Designing an antibody Fv against a gammaproteobacterial CHAP domain-containing protein

The starting design is an antibody Fv that sits mainly on the loops of its target, a CHAP domain-containing protein from Gammaproteobacteria. Nothing here was assayed: every structure and binding effect is a model's prediction.

Target: MDVSKFSQLLAKITRTTSTQKCARSIRVALQSSGAKIQQHPVAASDWGNTLQKLGFTKIMPQFDRPQKGDIYIIKATSKHSYGHIAGYSGSDWVSDFKQRTYDVYKDKKVTYEYYRLPN

Starting Fv: VH: EVQLVESGGGLVQPGGSLRLSCAASGFNFGDYDMNWVRQAPGKGLEWVSYIHRTGSDIYYADSVKGRFTISRDNAKNSLYLQMNSLRAEDTAVYYCARERSTTTGPVRGYDFEYWGQGTLVTVSS VL: DIVMTQSPLSLPVTPGEPASISCRSSQSLEDRFDYNQLDWYLQKPGQSPQLLIYLADDRASGVPDRFSGSGSGTDFTLKISRVEAEDVGVYYCMQSYNLYTFGQGTRLEIK

This is the structural model for those sequences.
């Protein structure tokens, strides 16, 4: 999987391109960058194993120093059953739209998972 | 302290062109999305244009699409609005506005936290 | 296109009395992250606009606590618990759900 191409494809997603399908947007960008994804969950919350199969390592959140191609997940809550997923383009966190910041939910009592490709 | 200073306003004939500048100081200009907002004399506020902090995303109000071009030079801490094919209805005070920082409070707002003093553009024969 | 409608458009108020301004949007401003993308601005006579309230109910820095915002979805309210002479001006709501649209403004005057 080409991290640079993944990051460049994320950078093309705009502030107003929202499709309300964050997992689909990340999947399409990953696949277009050479990721081989045979099966994947619908809910963003469940993508951890899929990312690890692609070679991502789960690490402690690095929101203060993100790197191109980093991916984070917000685990499902009772109000947001699908959770959330976004990738780092080098300048912005990007899901199905270009985000201002990583902590998108109003309720801050949520669980984050953070993933990085080694090397 | 945060300062935004617009300049370049003046009197111009219909069909003419004018370039507005907004000089920024007191903050890291390249970290902020910027907007132009205008106000016709005696009228309300109208959003004109947006530019992402890197310059990657640009949007315009329908009333100015194809005639106005927003740009920025982060090395010069400056925001610009090139206005072509000007019409009488473009007569307004033009404000530059800085969006909320993600580092100084709630991180999910798109509000205009700081505004300049404005510069008057008059389009008249 | 999102249409923002304010009422009243003119609001004469006796000093020390409360004031309330309504803002209604043509579609919900609540995003999928539970934020209402609605701001309030005040433009005092001869001045640039200044932010009062963002995200429907959060006060901007330096804004007195007599100003409060409320509402969700399509209906929003700005309240001033006790109007002071310095509160005179035009109040605008603005949606930031999809780009930006201002309401028509509400002129608050002391009577």

Numbering is sequential along each chain. Antibody residues are marked heavy or light, and unmarked residues belong to the target. CDR-H3 engages R15 and R100, CDR-H2 lies against R15, T16, S91, D92 and K98, and CDR-L3 also reaches R15. CDR-L1 covers a patch around F97 and Y105, bordered by lysines. Each trial makes its swaps in the incumbent, the best design so far.

Trial 1. Relative to the incumbent, light D34→S / light Y35→P greatly weakens the predicted association. In CDR-L1, light D34 forms a salt bridge with K79, while light Y35 packs against Y105 and K106 and hydrogen-bonds to K108. Serine lacks the charge, and proline lacks the aromatic ring and constrains the backbone. The variant has no reliable pose, so its contacts are unknown.

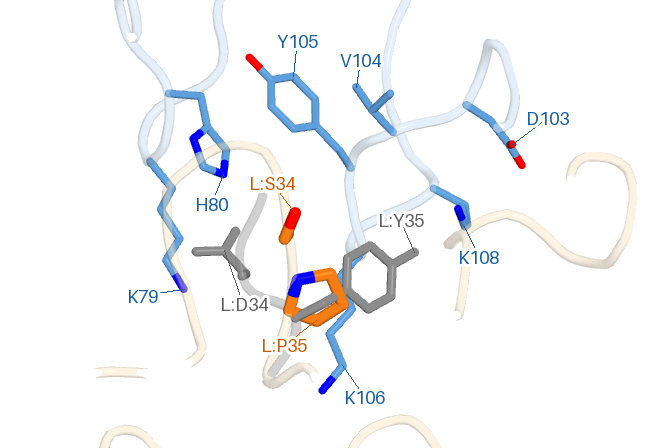
Light D34→S / light Y35→P near K79, Y105 and K106, overlaid on the earlier pose, with old side chains gray, new ones orange and target residues blue. Throughout, dashed lines are the polar contacts of just the one model drawn; some don't hold up in repeat predictions, and the text doesn't count them.

Trial 2. The heavy H52→N / heavy Y110→W variant's predicted affinity sinks below the incumbent's. Asparagine in CDR-H2 loses the histidine's hydrogen bond to D92. In CDR-H3, tryptophan rests on T17, whereas the tyrosine lay against R15 and R100. A new salt bridge from light D57 to K106 apparently cannot offset these losses and that of the bridge from heavy D57 to K98.

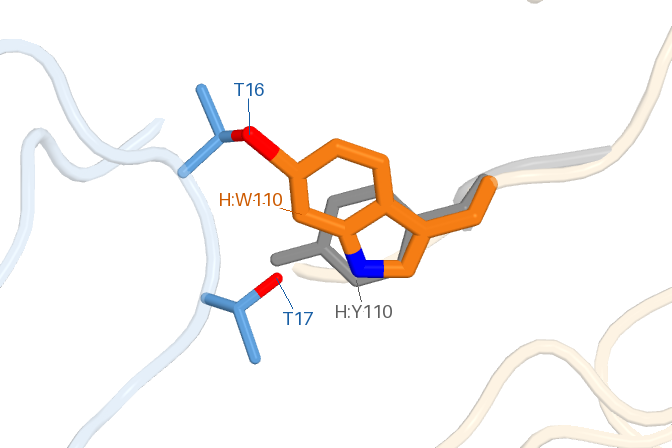
Heavy Y110→W beside T16 and T17, with the old binder overlaid on the new pose.

Trial 3. Given light R32→Y / light Y35→F, the variant is expected to fall far short of the incumbent in binding. Light R32, in CDR-L1, pairs with D96 and lies against Q20 and F97. Tyrosine cannot form that salt bridge, and phenylalanine at light 35 lacks the hydroxyl available to K108. Either may matter, but the placement is too uncertain to tell.

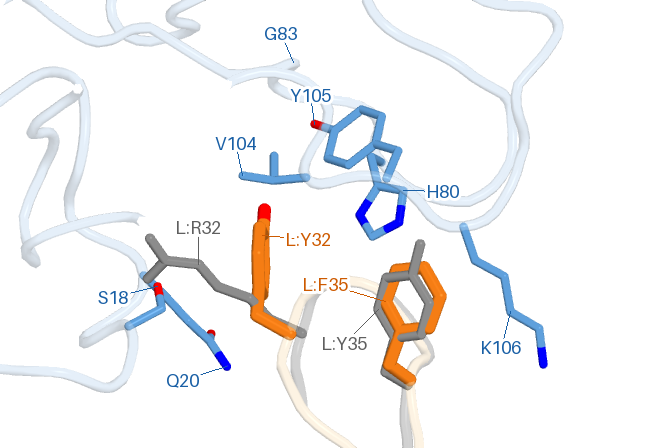
Light R32→Y / light Y35→F with Q20, Y105 and K106.

Trial 4. The binder with heavy S56→E / light D34→Q roughly matches the incumbent in predicted affinity. The CDR-H2 glutamate replaces a hydrogen bond to K98 with a salt bridge, but sits near the like-charged D92. Glutamine gives up K79 and H80 and hydrogen-bonds to K106 through its backbone. Heavy R53 gains a bridge to D92, while heavy D57 and light F33 lose hydrogen bonds. The changes seem to cancel, and the incumbent stays.

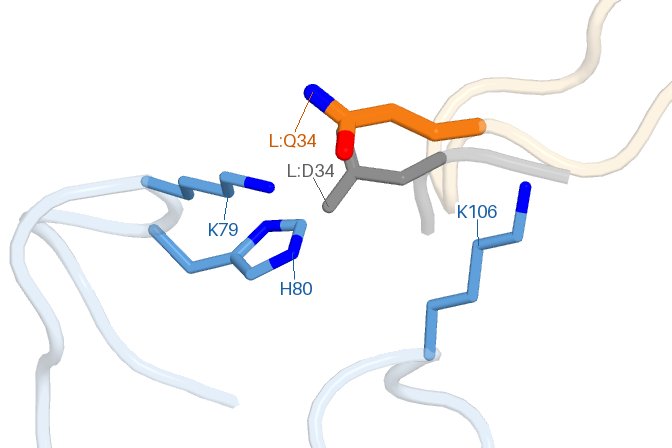
Light D34→Q with K79, H80 and K106.

Trial 5. Light R32→Y / light Y35→V leaves the Fv a much weaker binder in the model. The charge facing D96 is gone again, and valine is probably too short to cover Y105 and K106. No dependable pose emerges.

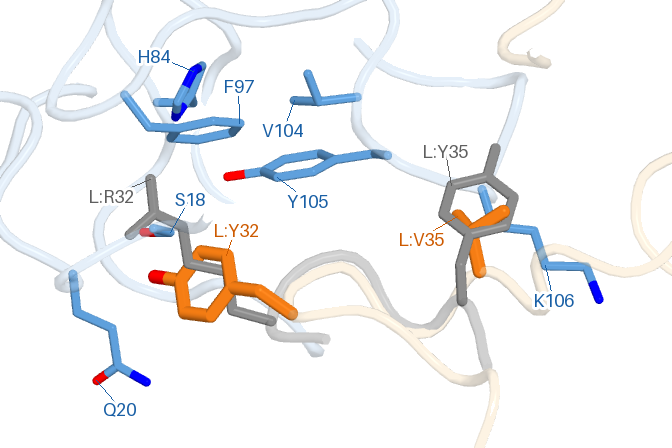
Light R32→Y / light Y35→V with Q20, F97 and Y105.

Trial 6. Against the incumbent, heavy R53→Q / light R32→Y sharply weakens the computed association. Heavy R53, in CDR-H2, rests on S91 and hydrogen-bonds to its backbone. The swaps remove positive charges near both D92 and D96, a plausible cost, though the new arrangement is unresolved.

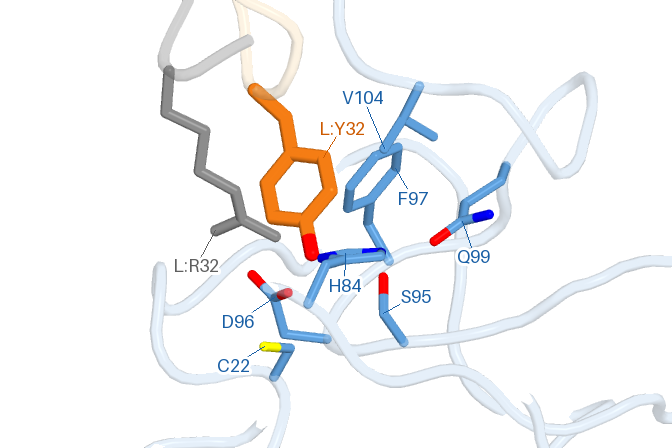
Light R32→Y near D96 and F97, overlaid on the earlier pose.

Trial 7. The heavy T102→D / light D34→Y variant's predicted affinity drops far below the incumbent's. Heavy T102, in CDR-H3, packs against R100, where an acid might seem suitable. Tyrosine, meanwhile, brings a bulky ring to the polar site by K79 and H80. With no trustworthy pose, the cause is unclear, although trial 4 shows that losing the light D34 charge can be tolerated.

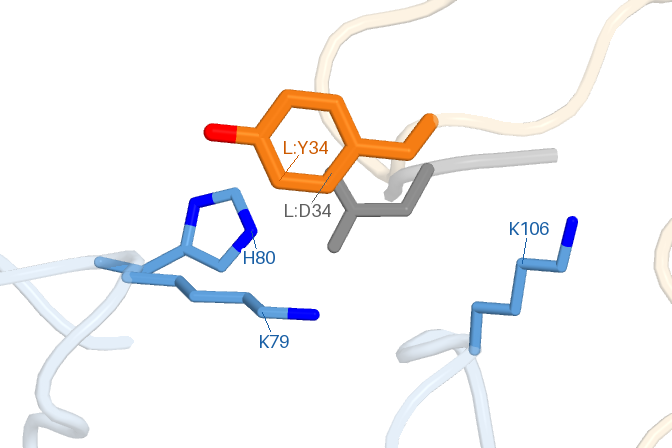
Light D34→Y with K79, H80 and K106.

Trial 8. With light R32→S / light S96→A, the variant is expected to fall short of the incumbent. Serine has neither arginine's charge for D96 nor its length for Q20 and F97. Light S96, in CDR-L3, only grazes R15, so the arginine is the likelier loss, but the variant cannot be placed with confidence.

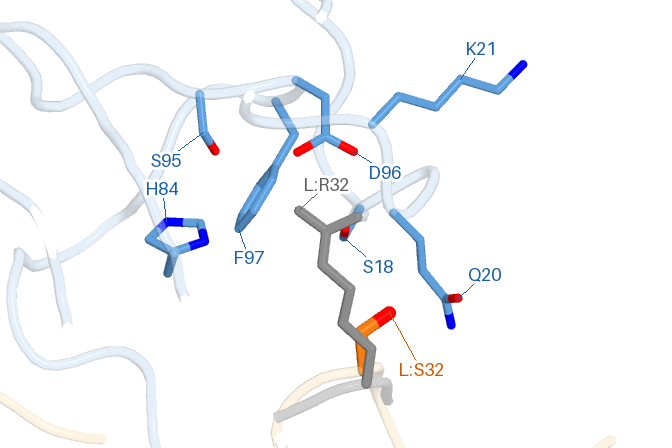
Light R32→S with Q20, D96 and F97.

Trial 9. The binder with heavy R53→F / heavy Y59→F badly underperforms the incumbent in predicted binding. Phenylalanine cannot reproduce arginine's side-chain hydrogen bonding near S91, and heavy 59 loses its hydroxyl beside T16. A greasier CDR-H2 may suit this polar surface poorly, though no firm pose supports that reading.

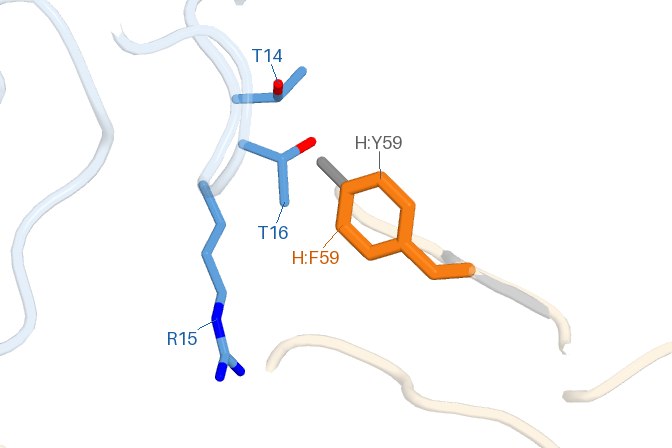
Heavy Y59→F near R15 and T16, overlaid on the earlier pose.

Trial 10. Light R32→F / light Y100→R makes the Fv a far weaker predicted binder. Light Y100, in CDR-L3, packs against R15 and hydrogen-bonds to it. Arginine there could repel R15, while phenylalanine offers D96 no partner. The model settles on no clear binding mode.

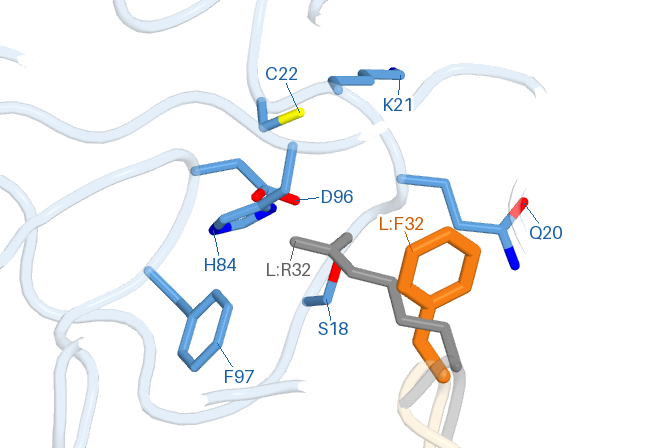
Light R32→F with Q20, D96 and F97.

Trial 11. Compared with the incumbent, light R32→Y / light Y100→V greatly weakens the modelled association. The pose is again unreliable. Valine is uncharged, so repulsion from R15 cannot explain both this trial and trial 10. What they share is the loss of the tyrosine and of light R32.

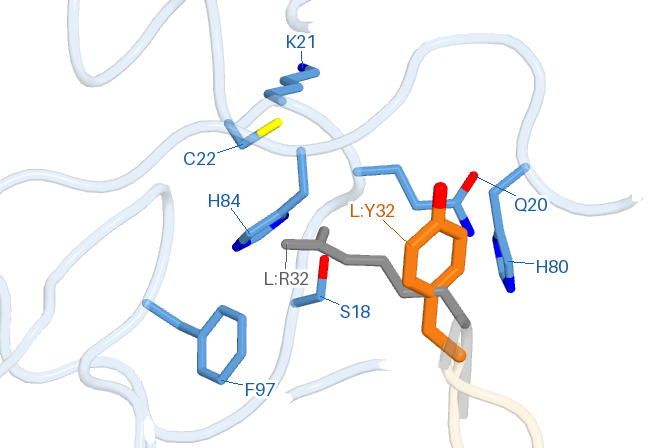
Light R32→Y with Q20, H84 and F97.

Trial 12. The heavy D33→R / light F33→W variant's computed affinity sinks far below the incumbent's. Heavy D33, in CDR-H1, lies at the edge of R100, so arginine would bring like charges together. Light F33 nestles among H84, F97, V104 and Y105, where tryptophan may be too large. Lacking a credible pose, both explanations are tentative.

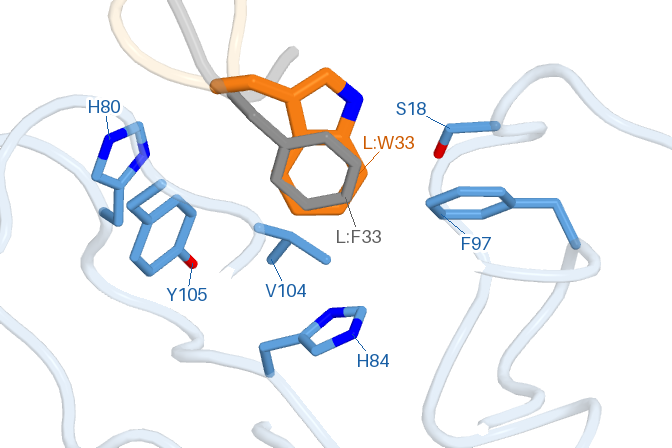
Light F33→W with H84, F97, V104 and Y105.

Trial 13. Given heavy V107→G / heavy R108→N, the variant is expected to far surpass the incumbent in binding, and it takes over. Before and after, these CDR-H3 residues only brush the stretch from R100 to V104. Heavy R53 gains a bridge to D92, but it also did so in trial 4, so contacts explain little. Glycine may let the loop settle, and removing arginine may ease repulsion from this basic surface.

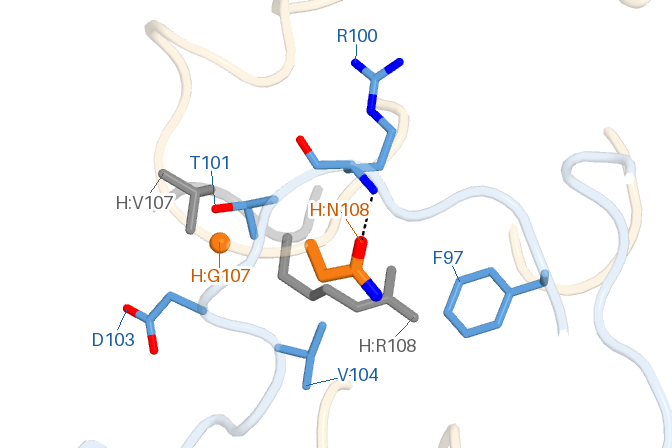
Heavy V107→G / heavy R108→N with R100, T101 and V104.

Trial 14. The binder with heavy Y50→Q / heavy D57→R is predicted to underperform the new incumbent by a wide margin. In CDR-H2, glutamine loses the ring's packing on R15 and merely skims R100. Arginine still touches T14 but forfeits the aspartate's bridge to K98 and hydrogen bond to the R15 backbone. Heavy Y110 also leaves R15, and light R32 loses its bridge to D96, suggesting disruption that scattered new contacts cannot repair.

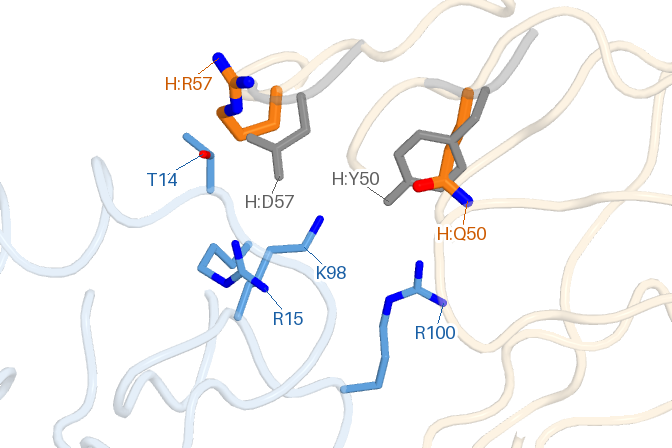
Heavy Y50→Q / heavy D57→R with T14, R15 and K98.

Trial 15. Heavy S101→Y / heavy G109→H leaves the Fv a stronger predicted binder, and it becomes the incumbent. In CDR-H3, the serine barely reached R100, and the tyrosine makes no lasting target contact. Histidine keeps glycine's backbone hydrogen bond to R100. Heavy G107 gains a backbone-to-backbone hydrogen bond with D103, so the benefit may come through loop shape.

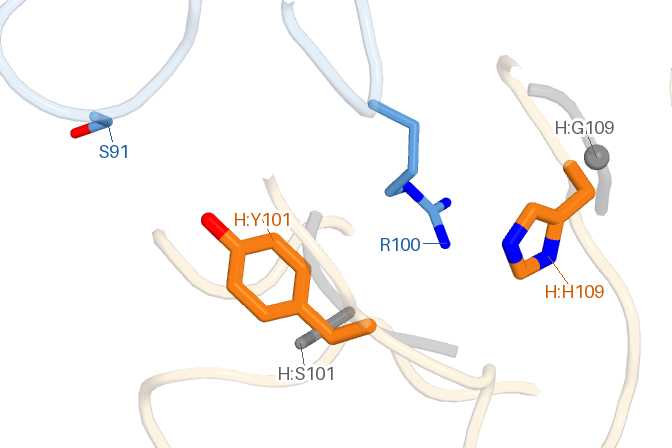
Heavy S101→Y / heavy G109→H with S91 and R100.

Trial 16. Relative to the incumbent, heavy T103→P / light Y35→N severely weakens the predicted association. Heavy T103 hydrogen-bonds to T101 through its backbone, and proline removes the amide hydrogen and could bend CDR-H3. Asparagine offers no ring for Y105 and K106. The resulting pose is too doubtful to separate these effects.

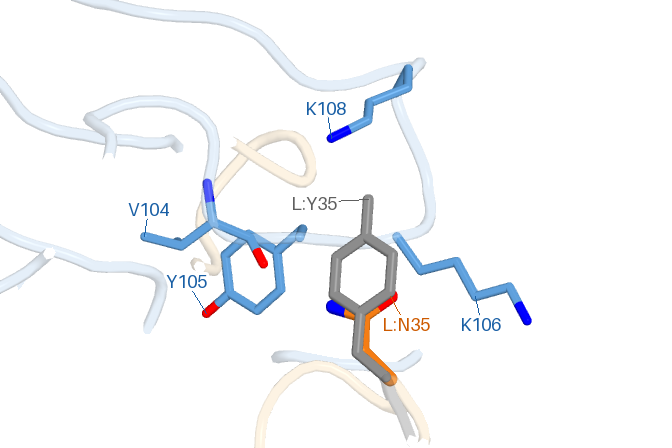
Light Y35→N near Y105, K106 and K108, overlaid on the earlier pose.

Trial 17. The heavy R53→P / heavy D57→T variant's predicted affinity falls far below the incumbent's. Proline abandons S91 and D92, while threonine keeps T14 but loses R15 and K98. Heavy Y50 comes off R15, and heavy Y110 replaces heavy Y59 at T16. Losing both salt bridges probably helps dislodge CDR-H2.

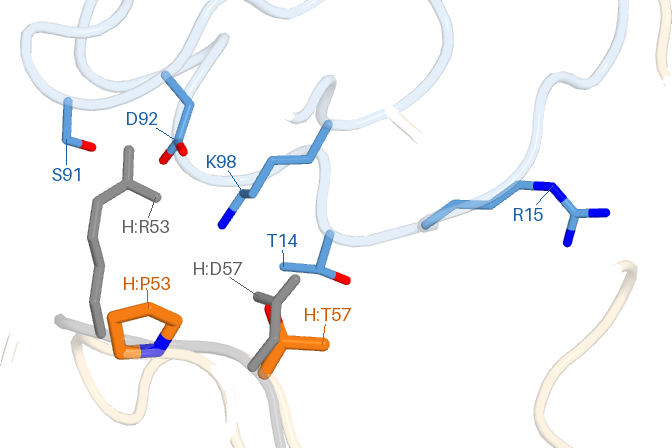
Heavy R53→P / heavy D57→T with R15, D92 and K98.

The best design comes from trial 15 and carries heavy S101→Y / heavy V107→G / heavy R108→N / heavy G109→H. It is predicted to bind far better than the start. In its confidently modelled interface, heavy N108 packs against F97 and R100 and hydrogen-bonds to the backbone of R100 and T101.

Final Fv: VH: EVQLVESGGGLVQPGGSLRLSCAASGFNFGDYDMNWVRQAPGKGLEWVSYIHRTGSDIYYADSVKGRFTISRDNAKNSLYLQMNSLRAEDTAVYYCARERYTTTGPGNHYDFEYWGQGTLVTVSS VL: DIVMTQSPLSLPVTPGEPASISCRSSQSLEDRFDYNQLDWYLQKPGQSPQLLIYLADDRASGVPDRFSGSGSGTDFTLKISRVEAEDVGVYYCMQSYNLYTFGQGTRLEIK

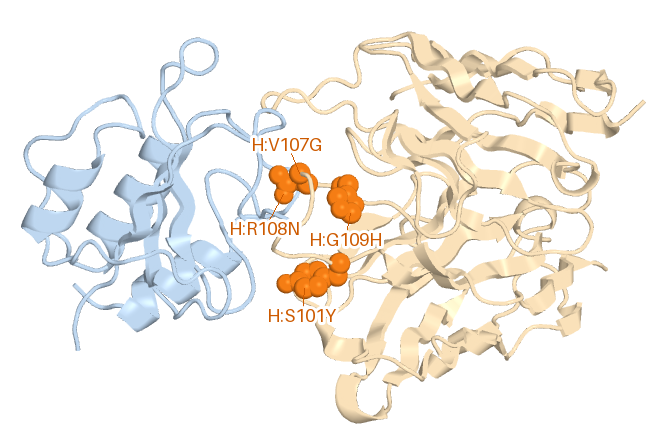
The final complex, with the target pale blue, the binder pale orange and side chains that differ from the start as orange spheres.

Because every swap came paired, preferences at single positions remain inferences. The predictions favor complementary charges: acids at heavy 33, 57 and 99 for R15, K98 and R100, and arginines at heavy 53 and light 32 for D92 and D96. They favor tyrosines at heavy 50, 59 and 110 and light 100 around R15, histidine at heavy 52 for D92, and phenylalanine and tyrosine at light 33 and 35 for the Y105 patch. Light 34 appears to accept aspartate or glutamine, the latter tested only alongside heavy S56→E.

The predicted gains come from weakly engaged CDR-H3 positions, with glycine and asparagine at heavy 107 and 108, and tyrosine and histidine at heavy 101 and 109. The predictions argue against adding positive charge beside R15, K98 or R100, putting proline in contacting loops, and replacing the established aromatic side chains.